Side-chain replacements in an antibody Fv against sporulation lipoprotein YhcN/YlaJ

A proline stood out in this site on the Bacillaceae sporulation lipoprotein YhcN/YlaJ, its nonpolar ring set in a loop between a tyrosine and an aspartate. Around it lay other loops and helices rich in polar and charged residues.

Target sequence: MKGFISGMIVLCLLAGCQNLTGATPDVKPMQLQENAIIIQDQADEAKKIVLSMEEVVEIKGVSDNDDNIYLAPRVKHFDRFRLKEIRKTGFDSVKKRYPDATVFLSTDQKIFMELEKLEKELKNRTISEQRLKKELKKLEDMMKG

Starting Fv: VH: QVQLQESGPGLVKPSETLSLTCTVSGFSSSKSNWHWVRQAPGKGLEWLGVIYEDGSTNYNTPFTSRLTISVDTSKNQFSLKLSSVTAADTAVYYCARFKTRDGGHWGQGTLVTVSS VL: EIVLTQSPDFQSVTPKEKVTITCRASQSILRLLHWYQQKPDQSPKLLIKHAKLLLSGIPSRFSGSGSGTDFTLTINSLEAEDAATYYCQQRFEAIRTFGQGTKLEIK

Predicted starting complex, target first:
Amino acid sequence: MKGFISGMIVLCLLAGCQNLTGATPDVKPMQLQENAIIIQDQADEAKKIVLSMEEVVEIKGVSDNDDNIYLAPRVKHFDRFRLKEIRKTGFDSVKKRYPDATVFLSTDQKIFMELEKLEKELKNRTISEQRLKKELKKLEDMMKG
Amino acid sequence: QVQLQESGPGLVKPSETLSLTCTVSGFSSSKSNWHWVRQAPGKGLEWLGVIYEDGSTNYNTPFTSRLTISVDTSKNQFSLKLSSVTAADTAVYYCARFKTRDGGHWGQGTLVTVSS
Amino acid sequence: EIVLTQSPDFQSVTPKEKVTITCRASQSILRLLHWYQQKPDQSPKLLIKHAKLLLSGIPSRFSGSGSGTDFTLTINSLEAEDAATYYCQQRFEAIRTFGQGTKLEIK
Repeated sequence: MKGFISGMIVLCLLAGCQNLTGATPDVKPMQLQENAIIIQDQADEAKKIVLSMEEVVEIKGVSDNDDNIYLAPRVKHFDRFRLKEIRKTGFDSVKKRYPDATVFLSTDQKIFMELEKLEKELKNRTISEQRLKKELKKLEDMMKG
Repeated sequence: QVQLQESGPGLVKPSETLSLTCTVSGFSSSKSNWHWVRQAPGKGLEWLGVIYEDGSTNYNTPFTSRLTISVDTSKNQFSLKLSSVTAADTAVYYCARFKTRDGGHWGQGTLVTVSS
Repeated sequence: EIVLTQSPDFQSVTPKEKVTITCRASQSILRLLHWYQQKPDQSPKLLIKHAKLLLSGIPSRFSGSGSGTDFTLTINSLEAEDAATYYCQQRFEAIRTFGQGTKLEIK
């Protein structure tokens, strides 16, 4: 993305160099910010950290009130053969920033989609803390299995 | 139930090395970050440093040249060594685990007096 | 280093009254601020995590608020057992820091 960042980068998938001119556009992570009853400060920063990796083009993630951080990056097409390395680098970067947090990071597309759904529900305030905990436990089990 | 217990000599001579051990019960010492905090008599809490799961450390700036924190996983313990002590190092020393889910864990504290 | 400055340093308080303790950070720490209670000859006990979230088992008379640089611990109806020293702690940076403490005594 060096030198090709469009001023319209916030507009969906526009300004992608690999897809239209040979570049993949970056998508800004959803910031769930301080108004949520379920604190998202750690996930909001963790998403920025992981998105700063050259290989990562999109990120979804949430945190809970118990310092658990759940992340799912989407990786450039050419970098998918390096997923284990990318997961480790992303995990280590977040853990360095929040060493007392428990970090769950997955490159699985189903996890990405579930976190996207949870992000929208948190932003729209249509999910309770109890239901969030249940959904996150489900995701955690999927990440281990 | 996680429990932390400090142990070590209560009296240390000036210029010598203060050495404390924290014994971890009910949890693996390799699976958390472990902190040391001290409190001089009548004073506030002072964070000294942490050892992370990967063995790396961070020390509070005034202590970077004198402090060593290490883990012995075979004994389920972690330790603090503070070299070249003076009377200013007289304090109650706590080992701690900073987790928010259950409020974290602190040892009971052990007083170390630095005196001739 | 992030400096946390508490106010007041000391307060003598009548039971049943409302008590407010403030903590000011030298830079924004988001909501990564925690409140501890320490009674004489005891280790610190976490009361409030993430500026406003009460730990299980802590009486509802305790509450916290704030974000960024300005934070408040409130005890809405002081009980005699609340006589203690209170510390704020930031976990925004790897080098943790505590406020200097606020000692509450009962009149």

Residues were numbered sequentially along each chain; those marked VH or VL belonged to the binder and all others to the target. Every structure and binding outcome came from computation, not measurement.

In the starting model, the first two VH loops met Pro99 and Asp100, while the third met Asp66 and Asp67. VL covered Ile39 and the nearby helical residues Asp41 and Gln42, and also reached both acidic loops. Each mutant was ranked against the parent sequence, meaning the best design up to that point.

VL L53N replaced a CDR-L2 leucine that rested against Ile39 and Asn65. Predicted binding was far worse than that of the parent sequence. The mutant could not be placed reliably on the target, so its contacts were unknown. A small polar amide probably made a poor substitute for leucine's nonpolar surface, and the leucine stayed.

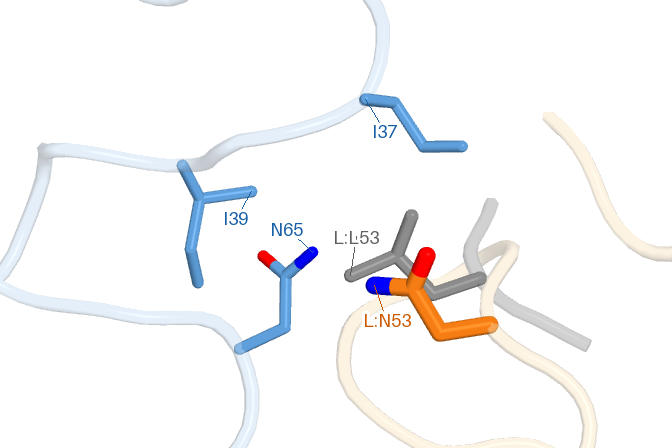
VL L53N near Ile37, Ile39 and Asn65, with the old side chain in gray, the new one in orange and target residues in blue. In every panel, a dashed line is a polar contact in that particular model; a bond that most other predictions lack is treated as absent in the text.

VL K52I changed the neighboring lysine, which only grazed Ala36 and Ile39. Introducing it gave a large improvement in predicted binding. The isoleucine packed against both residues, while VL Arg91 gained a salt bridge to Asp67 and VL Ala94 reached Pro99. A branched hydrocarbon likely suited this nonpolar patch better than a flexible, charged side chain. The mutant became the parent sequence.

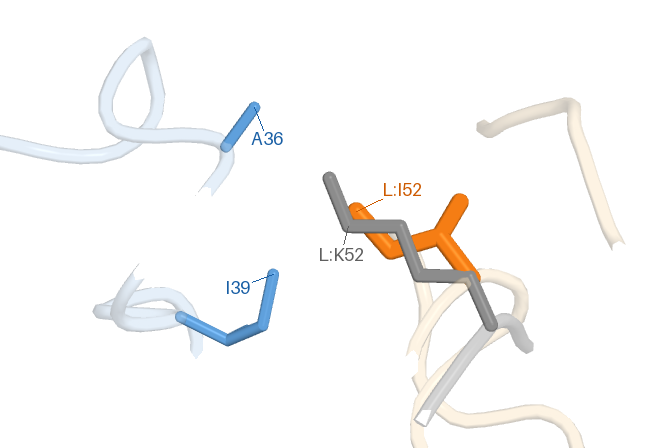
VL K52I beside target Ala36 and Ile39.

VL R91N replaced the CDR-L3 arginine that now paired with Asp67. The change seemed to hurt modelled binding and was dropped. Asparagine merely brushed Asp100, and the contacts of VL Ile52 with Ala36 and VL Ala94 with Pro99 disappeared. In this parent sequence, the long arginine may have helped to hold the surrounding packing in place.

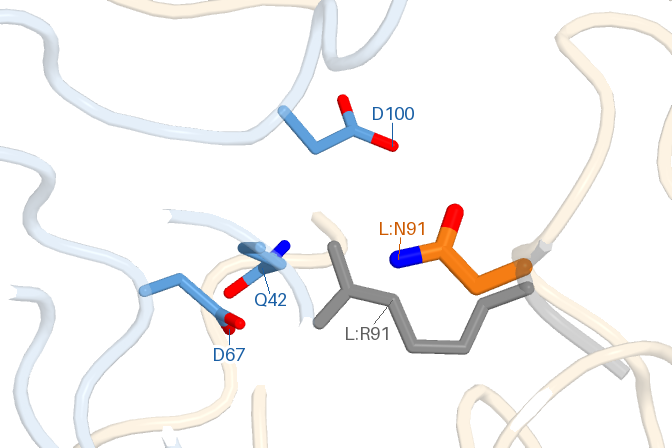
VL R91N with target Gln42, Asp67 and Asp100.

VH Y52L + VL H50L exchanged two rings for leucines, a tyrosine lying on Pro99 and a histidine that by then lay on Ile39. The prediction was for enhanced binding, and both replacements were carried forward. Each leucine kept its predecessor's partner. Hydrogen bonds formed from VH His35 to Asp100 and from VH Lys99 to Thr102, and VL Leu30 reached Glu45, although VL Ile52 left Ala36. The leucines may have let the surfaces settle together better, but neither could be credited alone.

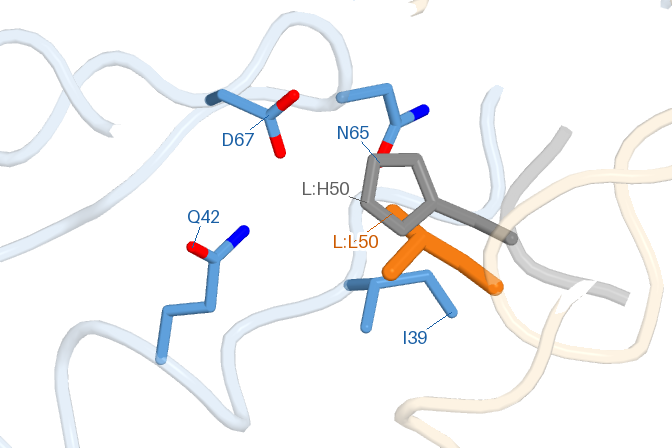
VL H50L among target Ile39, Gln42, Asn65 and Asp67.

VH L52F + VH K99V altered the leucine on Pro99 and the CDR-H3 lysine that hydrogen-bonded to Thr102 and the Asp100 backbone. This mutant underperformed the parent sequence in computed binding. Phenylalanine still covered Pro99, whereas valine made only faint contact with Asp100. Valine's side chain cannot donate hydrogen bonds, which offered a plausible explanation, though the bulkier phenylalanine might also have contributed. Neither was kept.

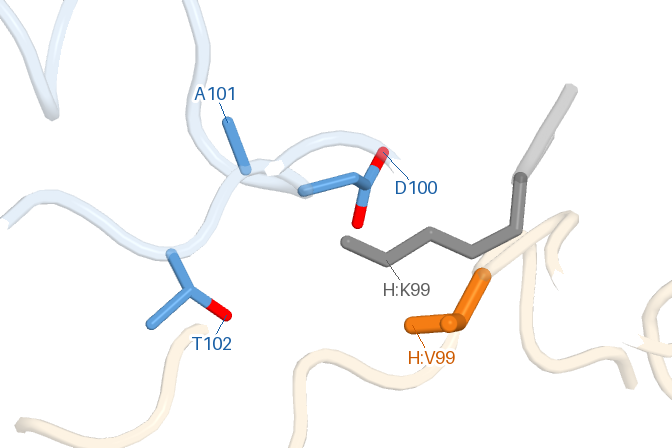
VH K99V beside target Asp100, Ala101 and Thr102.

VL L32Y + VL L50I changed the CDR-L1 leucine seated against Asp41, Gln42 and Tyr98, together with the leucine on Ile39. Expected binding fell far below that of the parent sequence, and no dependable bound model emerged. Tyrosine may have been too large, or isoleucine's branch near the backbone may have fitted badly. Both leucines remained.

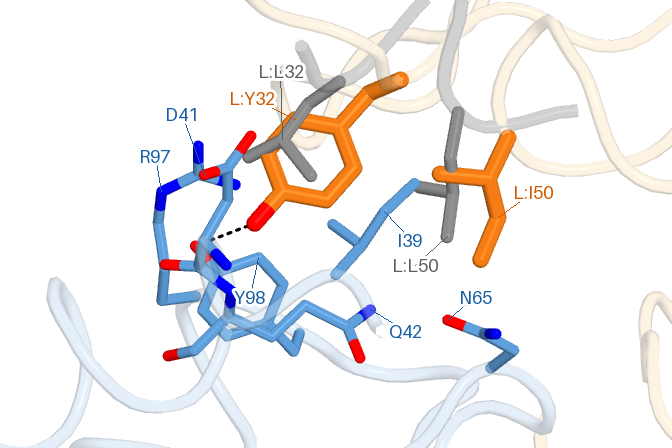
VL L32Y + VL L50I with target Ile39, Asp41, Gln42, Asn65 and Tyr98.

VL L32Y + VL R91H combined the same tyrosine with replacement of the arginine that bonded to Gln42 and Asp67. The pair brought a steep decline in predicted binding and was discarded. Again the complex was too uncertain to interpret. The shared tyrosine suggested crowding at VL position 32, although it was never tested alone.

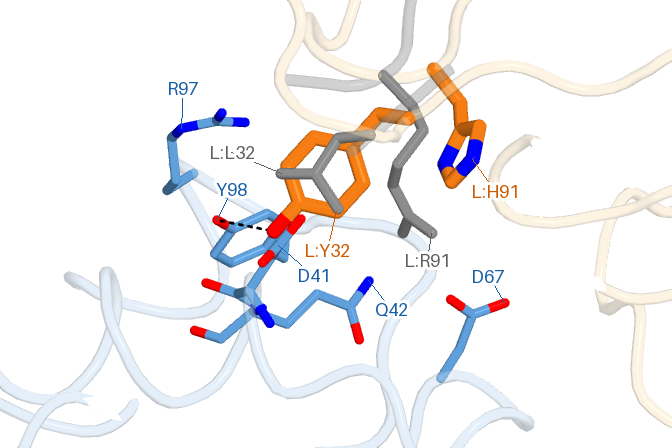
VL L32Y + VL R91H with target Asp41, Gln42, Asp67 and Tyr98.

VH N33A shortened a CDR-H1 asparagine that hydrogen-bonded to Asp100 and the Pro99 backbone. The change appeared to help predicted binding and entered the parent sequence. Alanine packed on Pro99, VH Leu52 reached Lys95, and VH Glu53 formed a salt bridge with that lysine. In exchange, VH Asp54 approached the like-charged Asp92, VL Arg91 lost its bonds to Gln42 and Asp67, and VL Ala94 left Pro99. A methyl group against the proline ring, with the accompanying rearrangement, apparently outweighed the lost polar bonds.

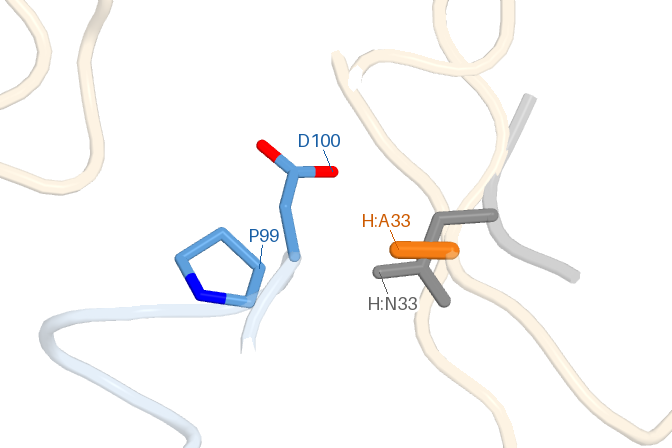
VH N33A beside target Pro99 and Asp100.

VL A94I enlarged a CDR-L3 alanine that now rested on Arg97. The calculation indicated reduced binding, so alanine stayed. Isoleucine lay against Pro99, and VL Arg91 gained salt bridges to Asp67 and Asp100. These seemingly favorable contacts did not explain the decline.

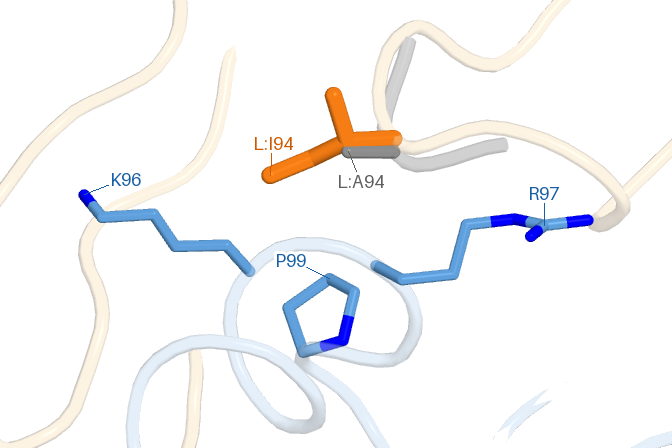
VL A94I near target Lys96, Arg97 and Pro99.

VL R91Y replaced the arginine, which in this parent sequence only skimmed Tyr98. The mutant roughly matched the parent sequence in predicted binding and was not adopted. Tyrosine made glancing contacts with Gln42, Asp67 and Tyr98. With the arginine already disengaged, there was probably little to lose.

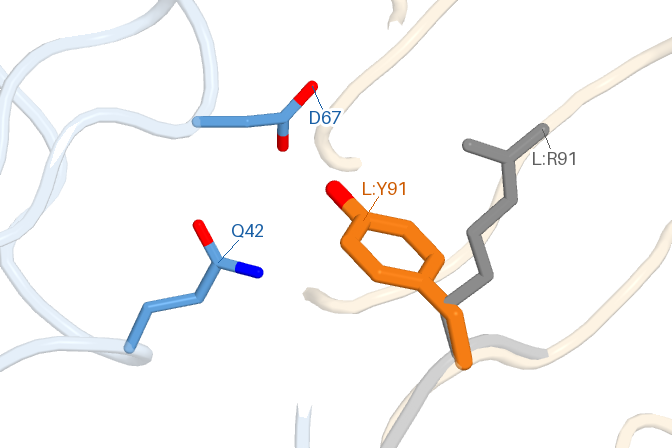
VL R91Y near target Gln42 and Asp67, with the old binder superimposed on the new pose.

VL L32H + VL L53W put aromatic rings in place of the leucine against Asp41, Gln42 and Tyr98 and the leucine against Asn65. Computed binding was far worse than that of the parent sequence, which was retained. Histidine kept Asp41 and hydrogen-bonded to Tyr98 but lost Gln42. Tryptophan touched Ile38 and Asn65, while VL Leu50 came away from Ile39. Either ring might have disturbed a closely fitted surface.

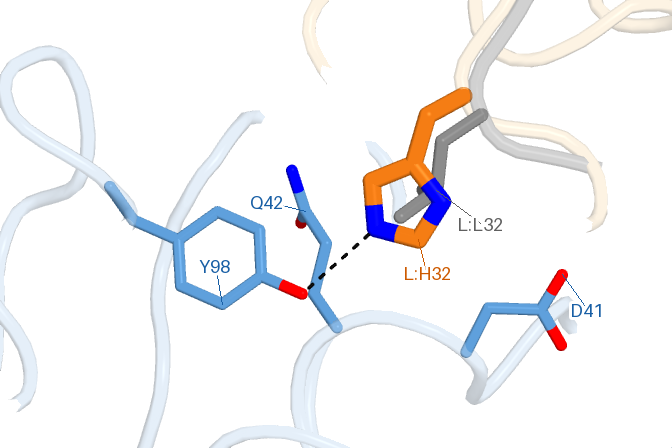
VL L32H with target Asp41, Gln42 and Tyr98.

VH V50M + VH R101Y changed a CDR-H2 valine on Pro99 and a CDR-H3 arginine lying against Asp66. Introducing them produced essentially no shift in modelled binding, and neither was kept. Both new residues held the same partners. VL Arg91 regained its bonds to Gln42 and Asp67, while VH Glu53 lost its salt bridge and VH Asp54 moved away from Asp92. Such gains and losses may have cancelled.

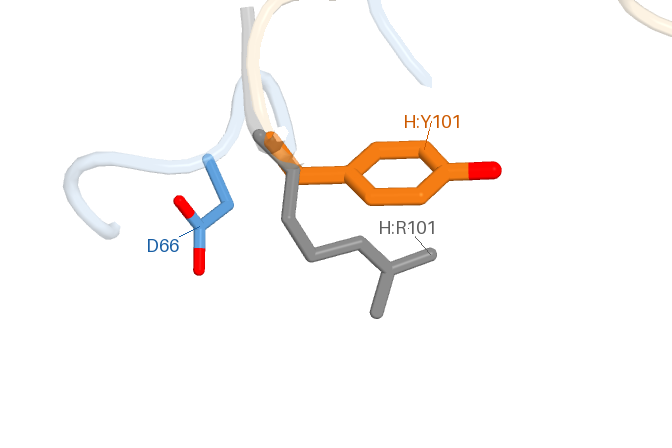
VH R101Y beside target Asp66.

VL R91K exchanged the arginine at the edge of Tyr98 for another positive residue. The change seemed to leave predicted binding where it was, and arginine stayed. Lysine formed a hydrogen bond to Gln42 and a salt bridge to Asp67, and VL Ala94 returned to Pro99. However, VL Leu50 left Asn65 and VL Arg96 left Pro99, possibly offsetting those gains.

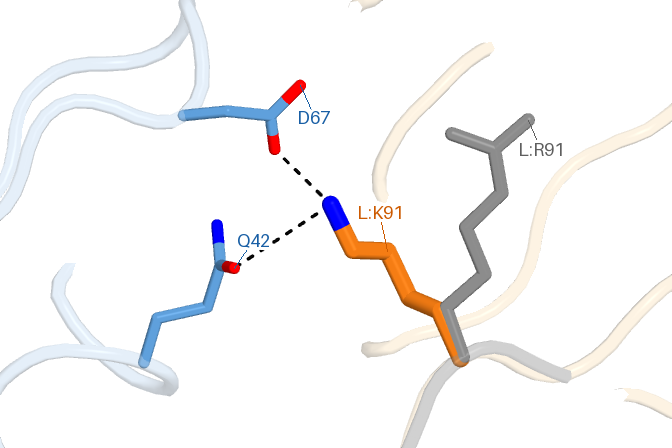
VL R91K with target Gln42 and Asp67.

VH R101K made the same exchange at the arginine against Asp66. The prediction was for about equal binding, so the parent sequence stood. Lysine packed on Asp66 as arginine and tyrosine had, suggesting that this contact depended little on a particular end group.

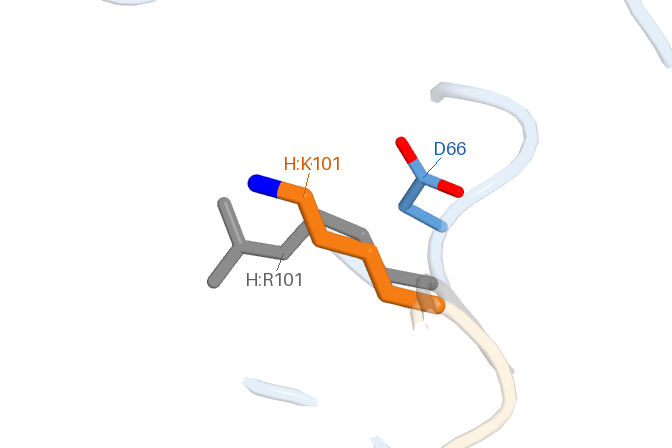
VH R101K beside target Asp66.

VL R31I + VL L50M replaced two residues on Ile39. The CDR-L1 arginine also formed a salt bridge with Asp41 and a hydrogen bond to the Gln33 backbone, while the leucine also touched Asn65. The mutant fell far short of the parent sequence in predicted binding and was set aside. Isoleucine preserved the packing and a backbone hydrogen bond to Asp41, but lost the salt bridge and the Gln33 bond. Methionine held only Ile39, and VL Leu32 left Asp41. Removing a positive charge beside Asp41 was a likely cause, though its effect could not be separated from the methionine's.

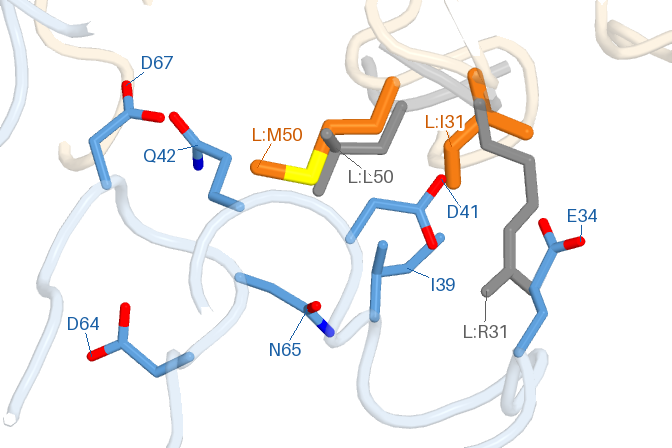
VL R31I + VL L50M with target Glu34, Ile39, Asp41, Gln42 and Asn65.

VH F98H changed a CDR-H3 phenylalanine that leaned on Asp100. Expected binding was about equal to that of the parent sequence, and phenylalanine was retained. Histidine scarcely reached Asp67 and Asp100, while VH Lys99 traded hydrogen bonds with Asn68 and the Asp66 backbone for one with the Asp100 backbone. The phenyl ring's contact with an aspartate had probably contributed little.

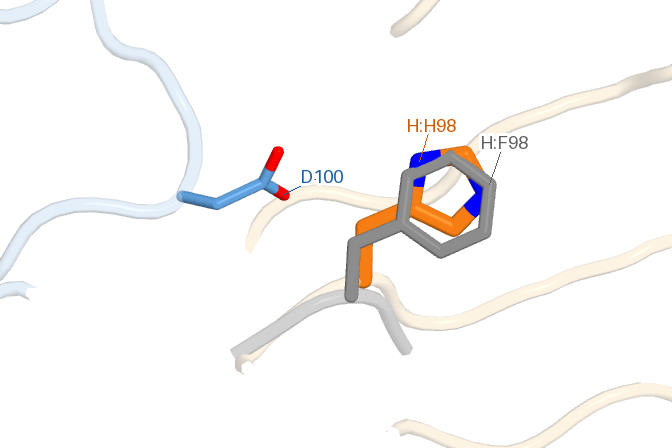
VH F98H beside target Asp100.

VH L52I moved the branch point of the leucine spanning Lys95 and Pro99. It brought no appreciable shift in computed binding and was not carried forward. Isoleucine held Pro99 alone, VL Ala94 gained contact with that proline, and VH Phe98 left Asp100. Either aliphatic shape seemed adequate to cover the ring.

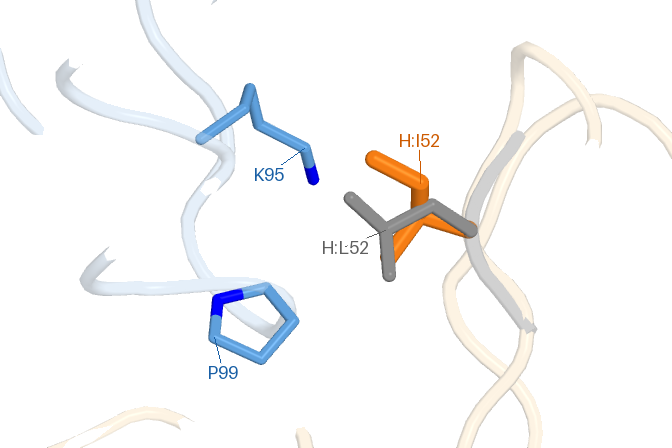
VH L52I with target Lys95 and Pro99.

The highest-ranked design of the series carried VH N33A + VH Y52L + VL H50L + VL K52I. Its predicted binding was far better than that of the starting Fv, and its interface was modelled with confidence.

Final Fv: VH: QVQLQESGPGLVKPSETLSLTCTVSGFSSSKSAWHWVRQAPGKGLEWLGVILEDGSTNYNTPFTSRLTISVDTSKNQFSLKLSSVTAADTAVYYCARFKTRDGGHWGQGTLVTVSS VL: EIVLTQSPDFQSVTPKEKVTITCRASQSILRLLHWYQQKPDQSPKLLIKLAILLLSGIPSRFSGSGSGTDFTLTINSLEAEDAATYYCQQRFEAIRTFGQGTKLEIK

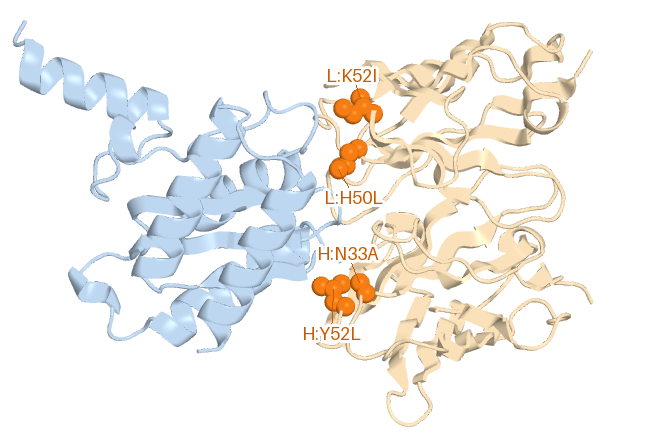
The whole final complex, with the target in pale blue, the binder in pale orange and side chains that differ from the start as orange spheres.

Overall, the predictions favored modestly sized aliphatic side chains at two patches. Around Ile39 and Asn65, these were VL Leu50, Ile52 and Leu53, with single replacements supporting the latter two, and VL Leu32 sat nearby against Gln42 and Tyr98. Around Pro99, they were a small alanine at VH 33 and leucine or isoleucine at VH 52.

The favored design met the surrounding polar surface largely with positive residues: VL Arg31 at Asp41, and VH Lys99 at Asn68, Thr102 and the loop backbone. Evidence for both came from paired replacements, while the salt bridges of VL Lys49 to Asp66 and VL Arg96 to Asp100 went untested. VH 50, 98 and 101 tolerated the alternatives tried, and VL 91 accepted lysine or tyrosine once VH Ala33 was present.

The predictions argued against asparagine at VL 53 or 91, lysine at VL 52 and isoleucine at VL 94. They also disfavored every combination that put a ring at VL 32 or removed the charge from VL 31 or VH 99. Close nonpolar fit appeared to be a better guide to predicted binding than added hydrogen bonds or salt bridges alone.